The binder, a nanobody, covers a mostly helical patch and its neighboring loops on the target, a phosphopantetheine attachment site from Roseobacteraceae. The patch mixes hydrophobic, polar and acidic side chains. All structures and binding effects here are computed estimates, untested by experiment.

Target: MADTAQLAEKILEFLRDEIDDEDVALDAQTALFSDGLIDSFAMAGLIEFLEEETGKTIAQSDVVLENFDSIEKIVAFLSQD

Starting binder: QVQLVESGGGLVQAGGSLRLSCAASRRLSDYFDMAWFRQAPGKEREFVAKIMWVFGITTYGDSVKGRFTISRDKGKNTVYLQMDSLKPEDTAVYYCAALEYIRIGGRRVEKSYWGQGTQVTVSS

Here is the predicted structure of the unmutated complex.
């Protein structure tokens, strides 16, 4: 349904706004939470953003690092049928 | 309204260990941090350790890094602080805090809840 490259780019823009630090290198493989780049405040916003962009509901049981610790993982998780 | 109840404080000899517990009176949201702070008489409150509730990711103050370990049990709404290699300088009242992040009117607001504290005394 959604173009994965477009979704990845939108997530990247959202995260750059949240981090507000030009010195942070951020790409699709960057560890977001395990390296401390994204806090609980940003996490709550990210979930809301993802649900709005995809129209999907994200179950709390799916909110795990395997699914969310990089843009690549988030896109893979949200692209499942 | 969340009540946080600390326990596990006491008197211990230098080099010893203590384990603090902090139980929340009800389940909080999944998007919050639990933290320990401490305050010695005449000093400012000092950050000790924090755990991101949803993922279990931990952060430590420089003075306790390598000696203290924060952990949590989601099923019991409880956070723990394992304190090893204790020093007289660790003597303080230890406070548990919950730091919940919410949106009000499109703005992010931090809401904090604090326990009443538990005394830790490390004798030389």
């Amino acid at each position: 349904m959604a173009d994965t490259a477009q979704l990845a780019e939108k997530i990247l823009e959202f995260l750059r706004d949240e981090i507000d630090d030009e010195d942070v290198a951020l790409d699709a493989q960057t560890a977001l939470f395990s390296d401390g780049l994204i806090d609980s405040f940003a996490m709550a916003g990210l979930i809301e953003f993802l649900e709005e962009e995809t129209g999907k509901t994200i179950a709390q049981s799916d909110v795990v690092l395997e699914n969310f610790d990089s843009i690549e993982k988030i896109v893979a998780f949200l692209s499942q049928d | 309204q969340v009540q946080l109840v600390e326990s596990g404080g006491g008197l211990v000899q230098a080099g010893g260990s203590l384990r603090l517990s902090c139980a929340a009176s009800r389940r909080l949201s999944d998007y919050f941090d639990m933290a320990w702070f401490r305050q010695a008489p005449g000093k400012e409150r000092e950050f000790v350790a924090k755990i991101m509730w949803v993922f279990g990711i931990t952060t430590y103050g420089d003075s306790v890094k390598g000696r203290f370990t924060i952990s949590r049990d989601k099923g019991k709404n409880t956070v723990y602080l394992q304190m090893d290699s204790l020093k007289p300088e660790d003597t303080a009242v230890y406070y548990c805090a919950a730091l919940e992040y919410i949106r009000i009117g499109g703005r992010r607001v931090e809401k904090s809840y604090w326990g009443q504290g538990t005394q830790v005394t490390v004798s030389s």

Numbering runs sequentially along each chain, with no antibody scheme. Every change is in the binder, and each mutant is compared with the parent sequence, the best design so far.

## Mutant 1

In CDR1, Y31 rests on target M43, A44 and I47 and hydrogen-bonds to Q60, while binder D33 hydrogen-bonds to target S40. How does Y31H with D33G look for binding?

Result: Very poor; predicted binding deteriorates sharply. No reliable pose emerges, so neither change can be singled out.

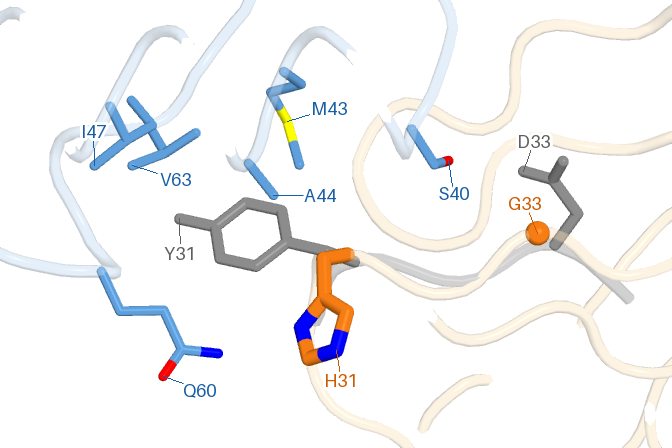
Y31H and D33G near target S40, M43 and Q60, with old side chains gray, new ones orange and target residues blue. Dashes in these pictures mark polar contacts in a single prediction; some don't hold up in repeat predictions, and the text doesn't count them.

## Mutant 2

Binder D33 bonds to target S40, and I57 in CDR2 touches target F33. What would you expect from D33T with I57Y?

Result: Expect much weaker binding. The model cannot place this mutant with confidence, leaving the cause open.

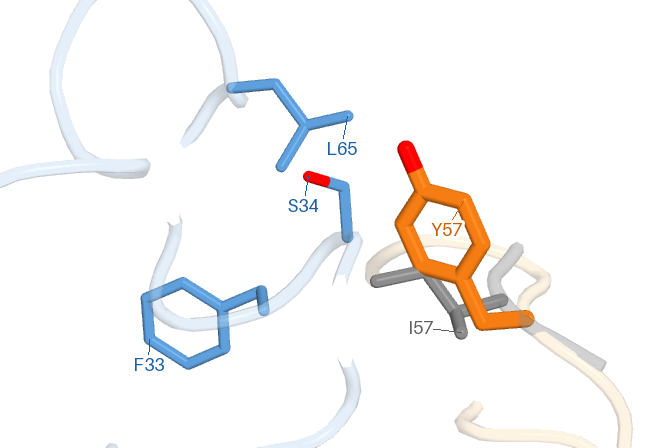
I57Y beside target F33, S34 and L65.

## Mutant 3

F32 in CDR1 grazes target S40, and binder I57 touches target F33. Should F32Y with I57V bind worse than the parent sequence?

Result: No, predicted binding is about the same, and the parent stays. Y32 still grazes S40 and V57 meets target F33 and S34, suggesting that both conservative changes are tolerated.

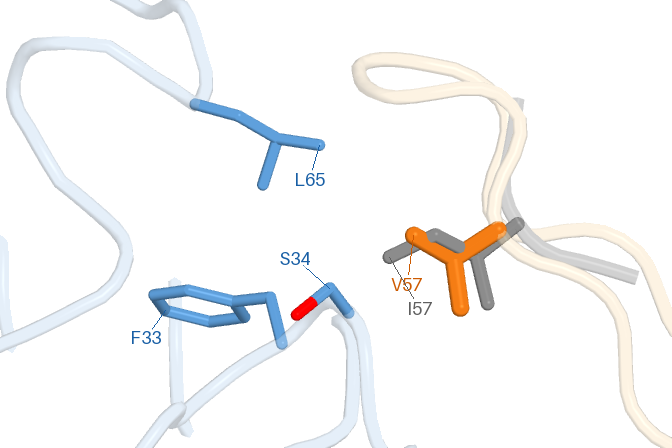
I57V beside target F33, S34 and L65.

## Mutant 4

E110 in CDR3 has no lasting target contact. Is E110R tighter, looser or the same?

Result: Tighter in the model, and E110R is carried forward. R110 forms a salt bridge with target D39 and leans on F41, while the backbone of binder F32 gains a hydrogen bond to target S40. A positive charge probably suits this acidic neighborhood better.

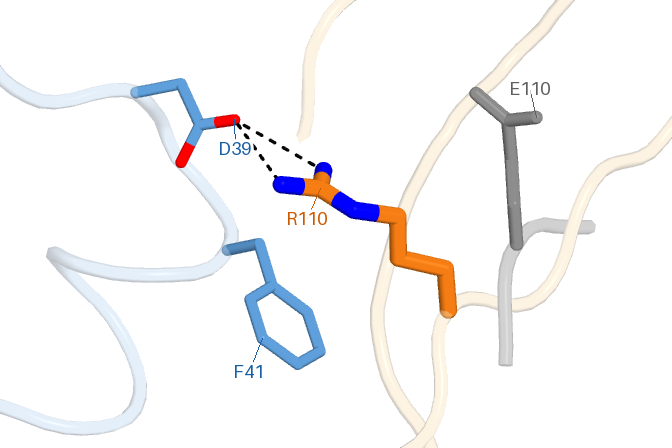
E110R with target D39 and F41.

## Mutant 5

Binder F32 now bonds to target S40 through its backbone. How does F32Y alone look?

Result: Unremarkable, with predicted binding about level, so the parent stays. The bond persists, as expected when it does not involve the side chain.

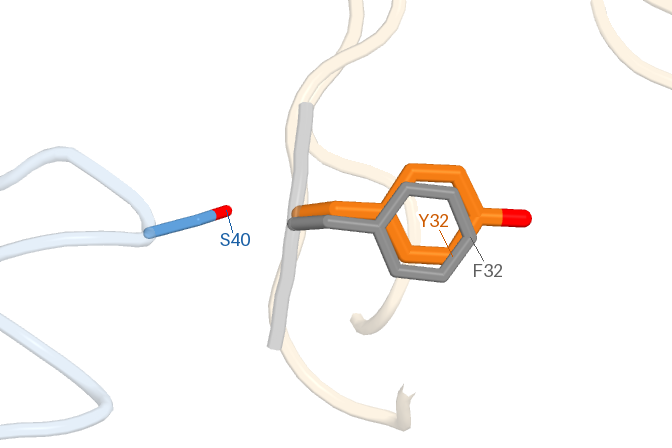
F32Y near target S40.

## Mutant 6

Binder Y31 lies against target M43, A44 and I47 and bonds to Q60. R108 in CDR3 pairs with target E18, bonds to the F41 backbone and touches F41 and G45. What would you expect from Y31F with R108L?

Result: Expect weaker binding. F31 keeps the hydrophobic contacts and L108 touches target F41 and A44, but both lose their polar bonds. Either loss could explain the decline.

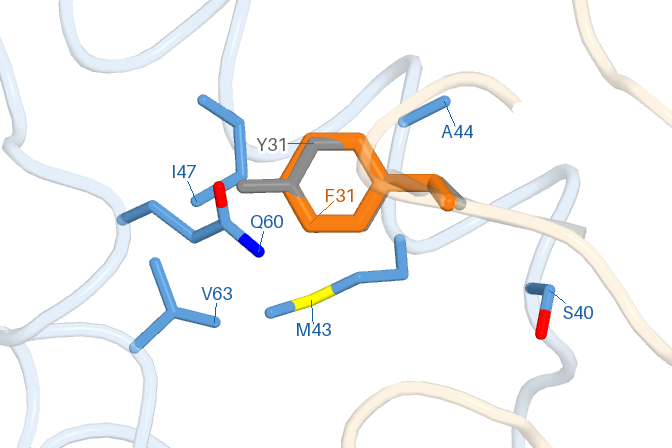
Y31F near target M43, A44, I47 and Q60.

## Mutant 7

F55 in CDR2 nestles among target F33, M43, V63, V64 and L65, while binder I57 touches target F33 and S34. Should F55Y with I57E bind worse?

Result: Yes, far worse by prediction, with no trustworthy pose. Putting a hydroxyl and a charge against a hydrophobic surface may be costly, though their effects cannot be separated.

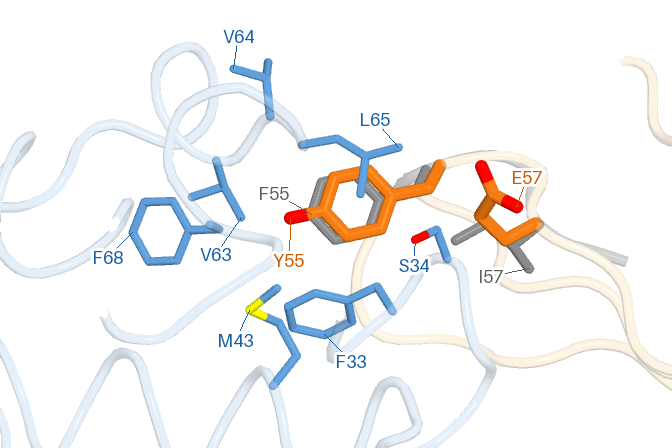
F55Y and I57E near target F33, M43, V63 and L65.

## Mutant 8

Y101 in CDR3 contacts target F41 and A44 and hydrogen-bonds to E48. What is the verdict on Y101R?

Result: Much looser in the model, which finds no convincing pose. Despite the nearby acid, a long charged side chain may fit poorly here.

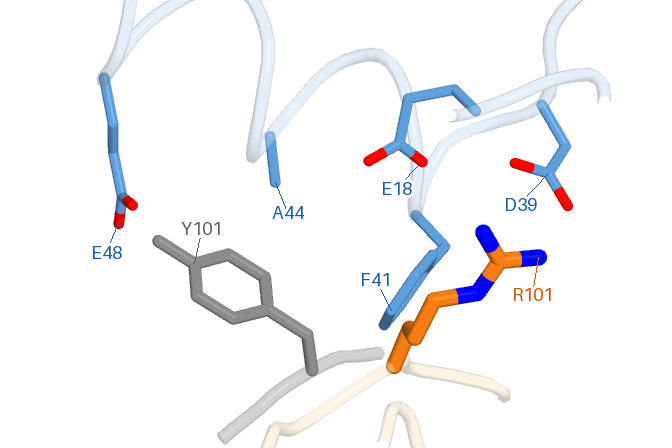
Y101R laid onto the earlier design's pose, near target F41, A44 and E48.

## Mutant 9

The backbone of binder F32 bonds to target S40, and binder Y101 meets target F41, A44 and E48. How does F32I with Y101G look?

Result: Promising; predicted binding improves, and both changes are kept. I32 retains the backbone bond, G101 only brushes target F41, and binder D33 gains a bond to the target S40 backbone. Removing bulk may let the loops settle closer, but neither change is tested alone.

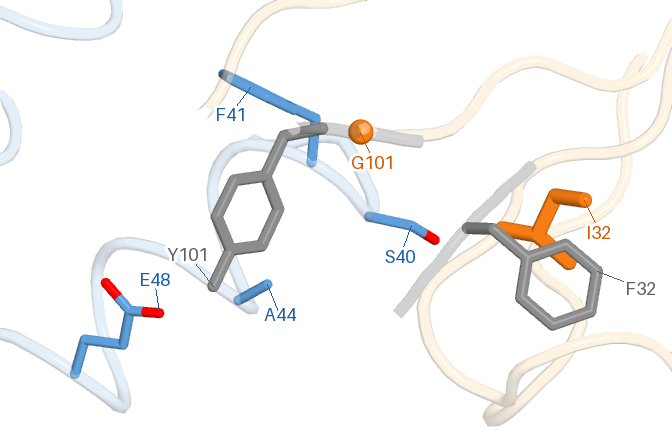
Y101G and F32I near target S40, F41, A44 and E48.

## Mutant 10

M52 in CDR2 touches target F33, S40 and M43. Binder R110 now pairs with target E18 as well as D39, and leans on F41. What would you expect from M52H with R110N?

Result: Expect far weaker binding. No dependable pose appears; losing either the hydrophobic side chain or the charge could be responsible.

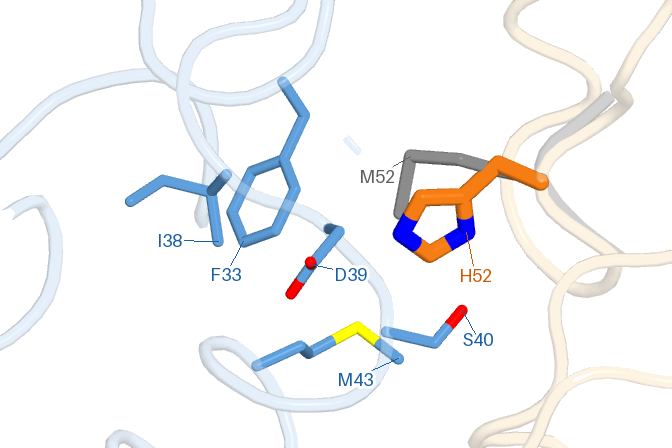
M52H near target F33, S40 and M43.

## Mutant 11

D30 in CDR1 touches and hydrogen-bonds to target Q60. Should D30F bind worse?

Result: No, it should bind better, and D30F joins the parent sequence. F30 lies against target Q60 and V63. The added hydrophobic contact apparently outweighs the hydrogen bonds to Q60 lost from both binder positions 30 and 31.

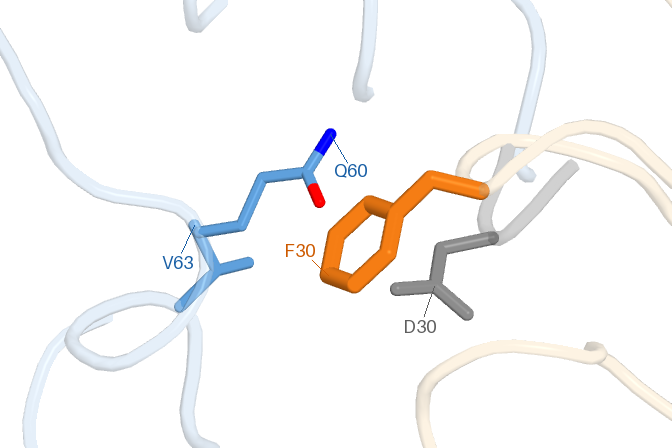
D30F with target Q60 and V63.

## Mutant 12

Binder G101 makes only glancing contact with target F41. Is G101M tighter, looser or the same?

Result: Looser, as modeled. M101 reaches target F41 and A44, while the salt bridge to target E18 passes from binder R110 to R108. Bulk here may disturb the neighboring arginines.

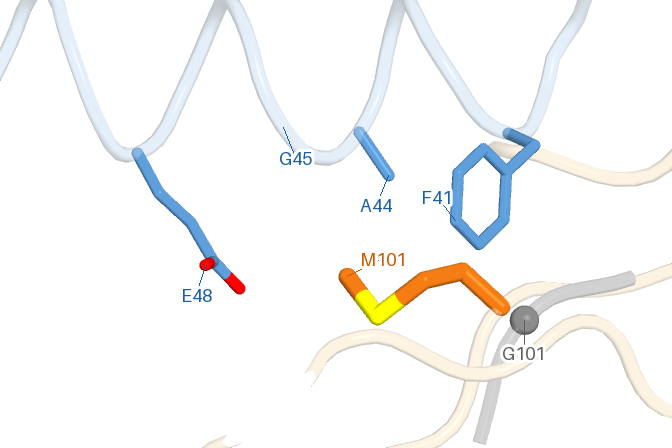
G101M near target F41, A44 and E48.

## Mutant 13

Binder R108 bonds to the target F41 backbone and stretches across F41, A44 and G45. How does R108S look?

Result: Very poor; computed binding drops steeply. S108 touches only F41, and binder R110 loses its bridge to target E18. Serine seems too short to cover the helix or reach its backbone.

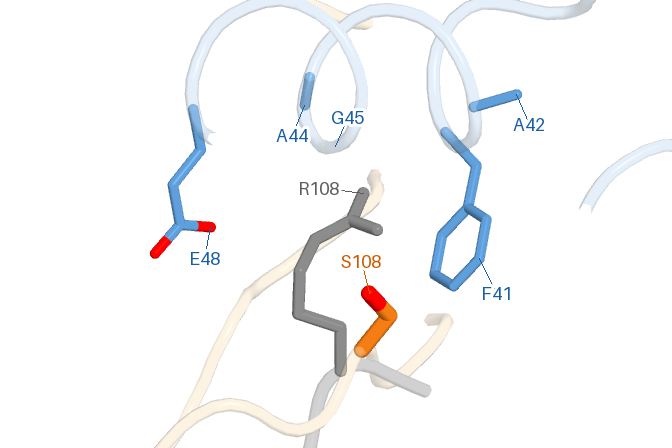
R108S near target F41, A44 and G45.

## Mutant 14

Binder I32 bonds through its backbone to target S40, while binder R110 engages target E18, D39 and F41. What would you expect from I32L with R110L?

Result: Expect weaker binding. L32 keeps its bond and L110 still touches F41, so the vanished salt bridges are the likelier, though unisolated, cause.

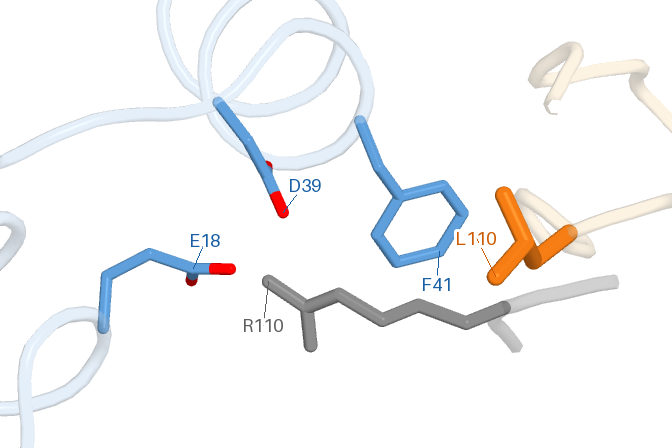
R110L near target E18, D39 and F41.

## Mutant 15

Binder M52 sits against target F33, S40 and M43. Should M52Q bind worse?

Result: Yes, it is predicted to bind worse. Q52 only skims these residues, along with target I38 and D39. A polar amide probably fills this partly hydrophobic spot less well than methionine.

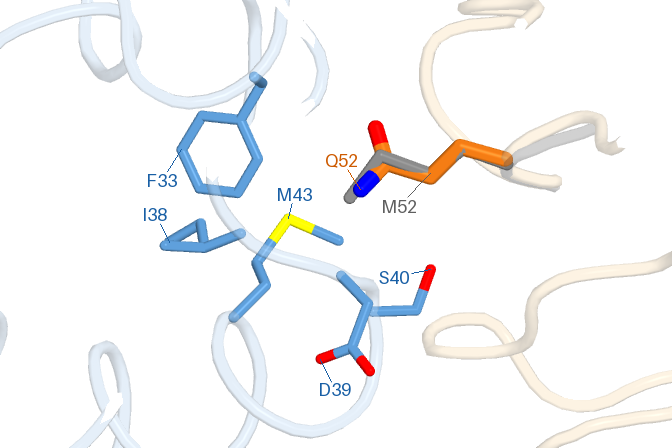
M52Q near target F33, I38, D39, S40 and M43.

## Mutant 16

Binder D33 bonds to both the side chain and backbone of target S40, but lies near the like-charged D39. What is the verdict on D33Y?

Result: Much looser by prediction. Y33 touches target D39, S40 and F41 and keeps the backbone bond, but loses the side-chain bond. Binder Y31, I32 and M52 also each lose contact, suggesting that the ring displaces its neighbors.

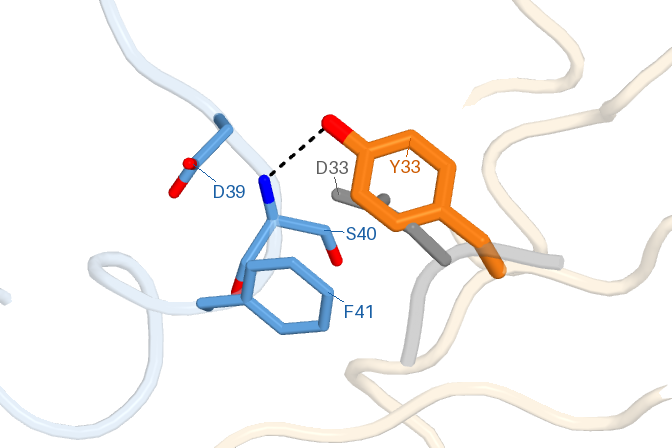
D33Y with target D39, S40 and F41.

## Mutant 17

V54 in CDR2 lightly brushes target M43 and V63. How does V54L look?

Result: Unremarkable; predicted binding is essentially unchanged, and the parent stays. L54 meets both residues more fully, but binder F30 loses target V63 and binder Y31 loses target I47. The gains and losses may cancel.

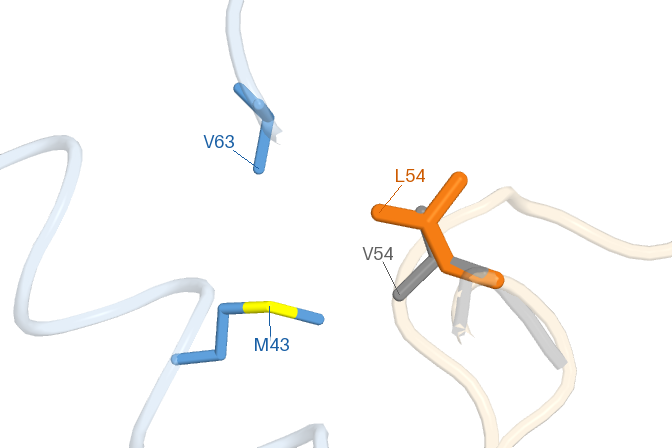
V54L with target M43 and V63.

## Mutant 18

Binder Y31 covers target M43, A44 and I47, and binder D33 grips target S40. What would you expect from Y31V with D33T?

Result: Expect far weaker binding. V31 falls short of I47, T33 loses the bond to the S40 backbone, and binder I32 loses its S40 bond. Either change could be loosening CDR1.

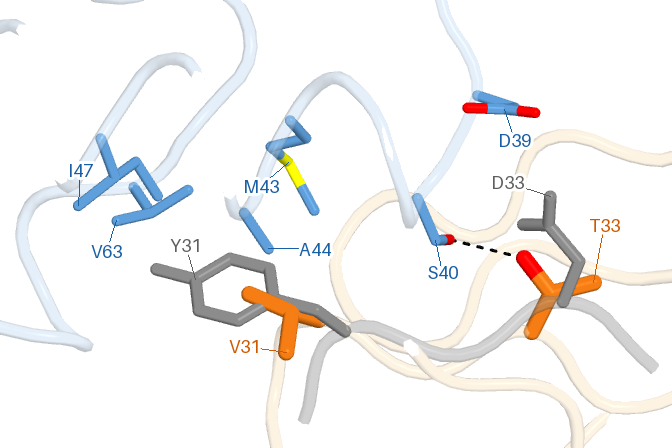
Y31V and D33T near target S40, M43, A44 and I47.

## Mutant 19

Binder F55 contacts target F33, M43, V63, V64 and L65. Should F55L bind worse?

Result: Yes, worse in the model. L55 misses V63 while keeping the rest, so it probably fills this hydrophobic hollow less completely.

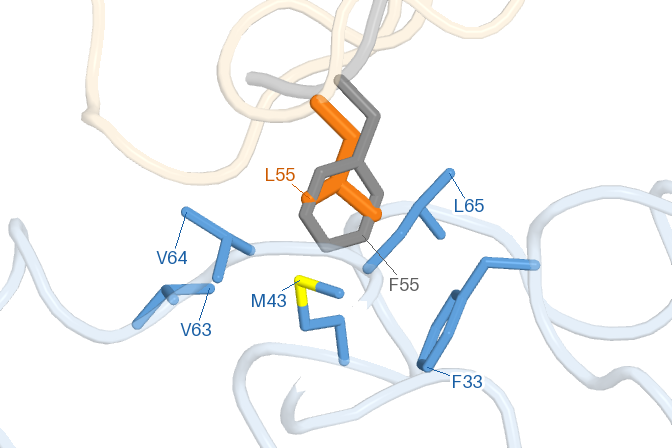
F55L among target F33, M43, V63, V64 and L65.

## The best design

With D30F, F32I, Y101G and E110R, the best design is predicted to bind far better than the start, although its modeled interface is only moderately confident.

Final binder: QVQLVESGGGLVQAGGSLRLSCAASRRLSFYIDMAWFRQAPGKEREFVAKIMWVFGITTYGDSVKGRFTISRDKGKNTVYLQMDSLKPEDTAVYYCAALEGIRIGGRRVRKSYWGQGTQVTVSS

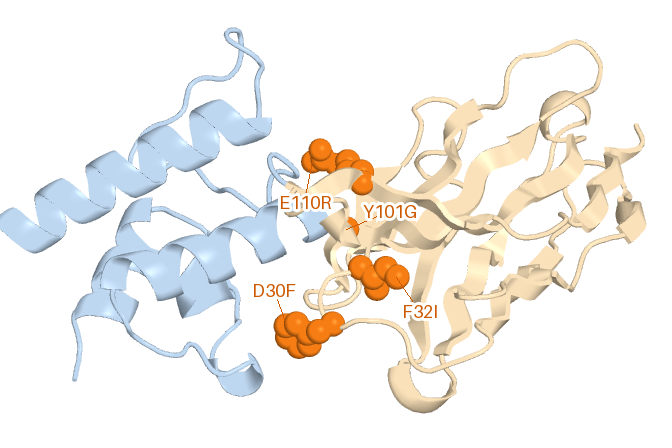
The final complex, with the target pale blue, the binder pale orange and the changed side chains as orange spheres.

## What the target wants

The predictions favor hydrophobic cover from binder F30 over target Q60 and V63, from Y31 over target M43, A44 and I47, and from M52 and F55 around target F33 and M43. Binder position 57 appears to accept isoleucine or valine.

At target S40, they favor aspartate at binder position 33, despite nearby target D39. Binder position 32 contributes through its backbone and seems more forgiving.

In CDR3, they favor arginine at 110, pairing with target E18 and D39, and at 108, lying along the helix at target F41. Binder R103 pairs with target E48 but is never varied.

The models argue against long side chains at binder position 101, bulk at 33, polar replacements at 52, and shorter side chains at 55 or 108. Extra contact at one position is not enough if it costs the neighbors theirs.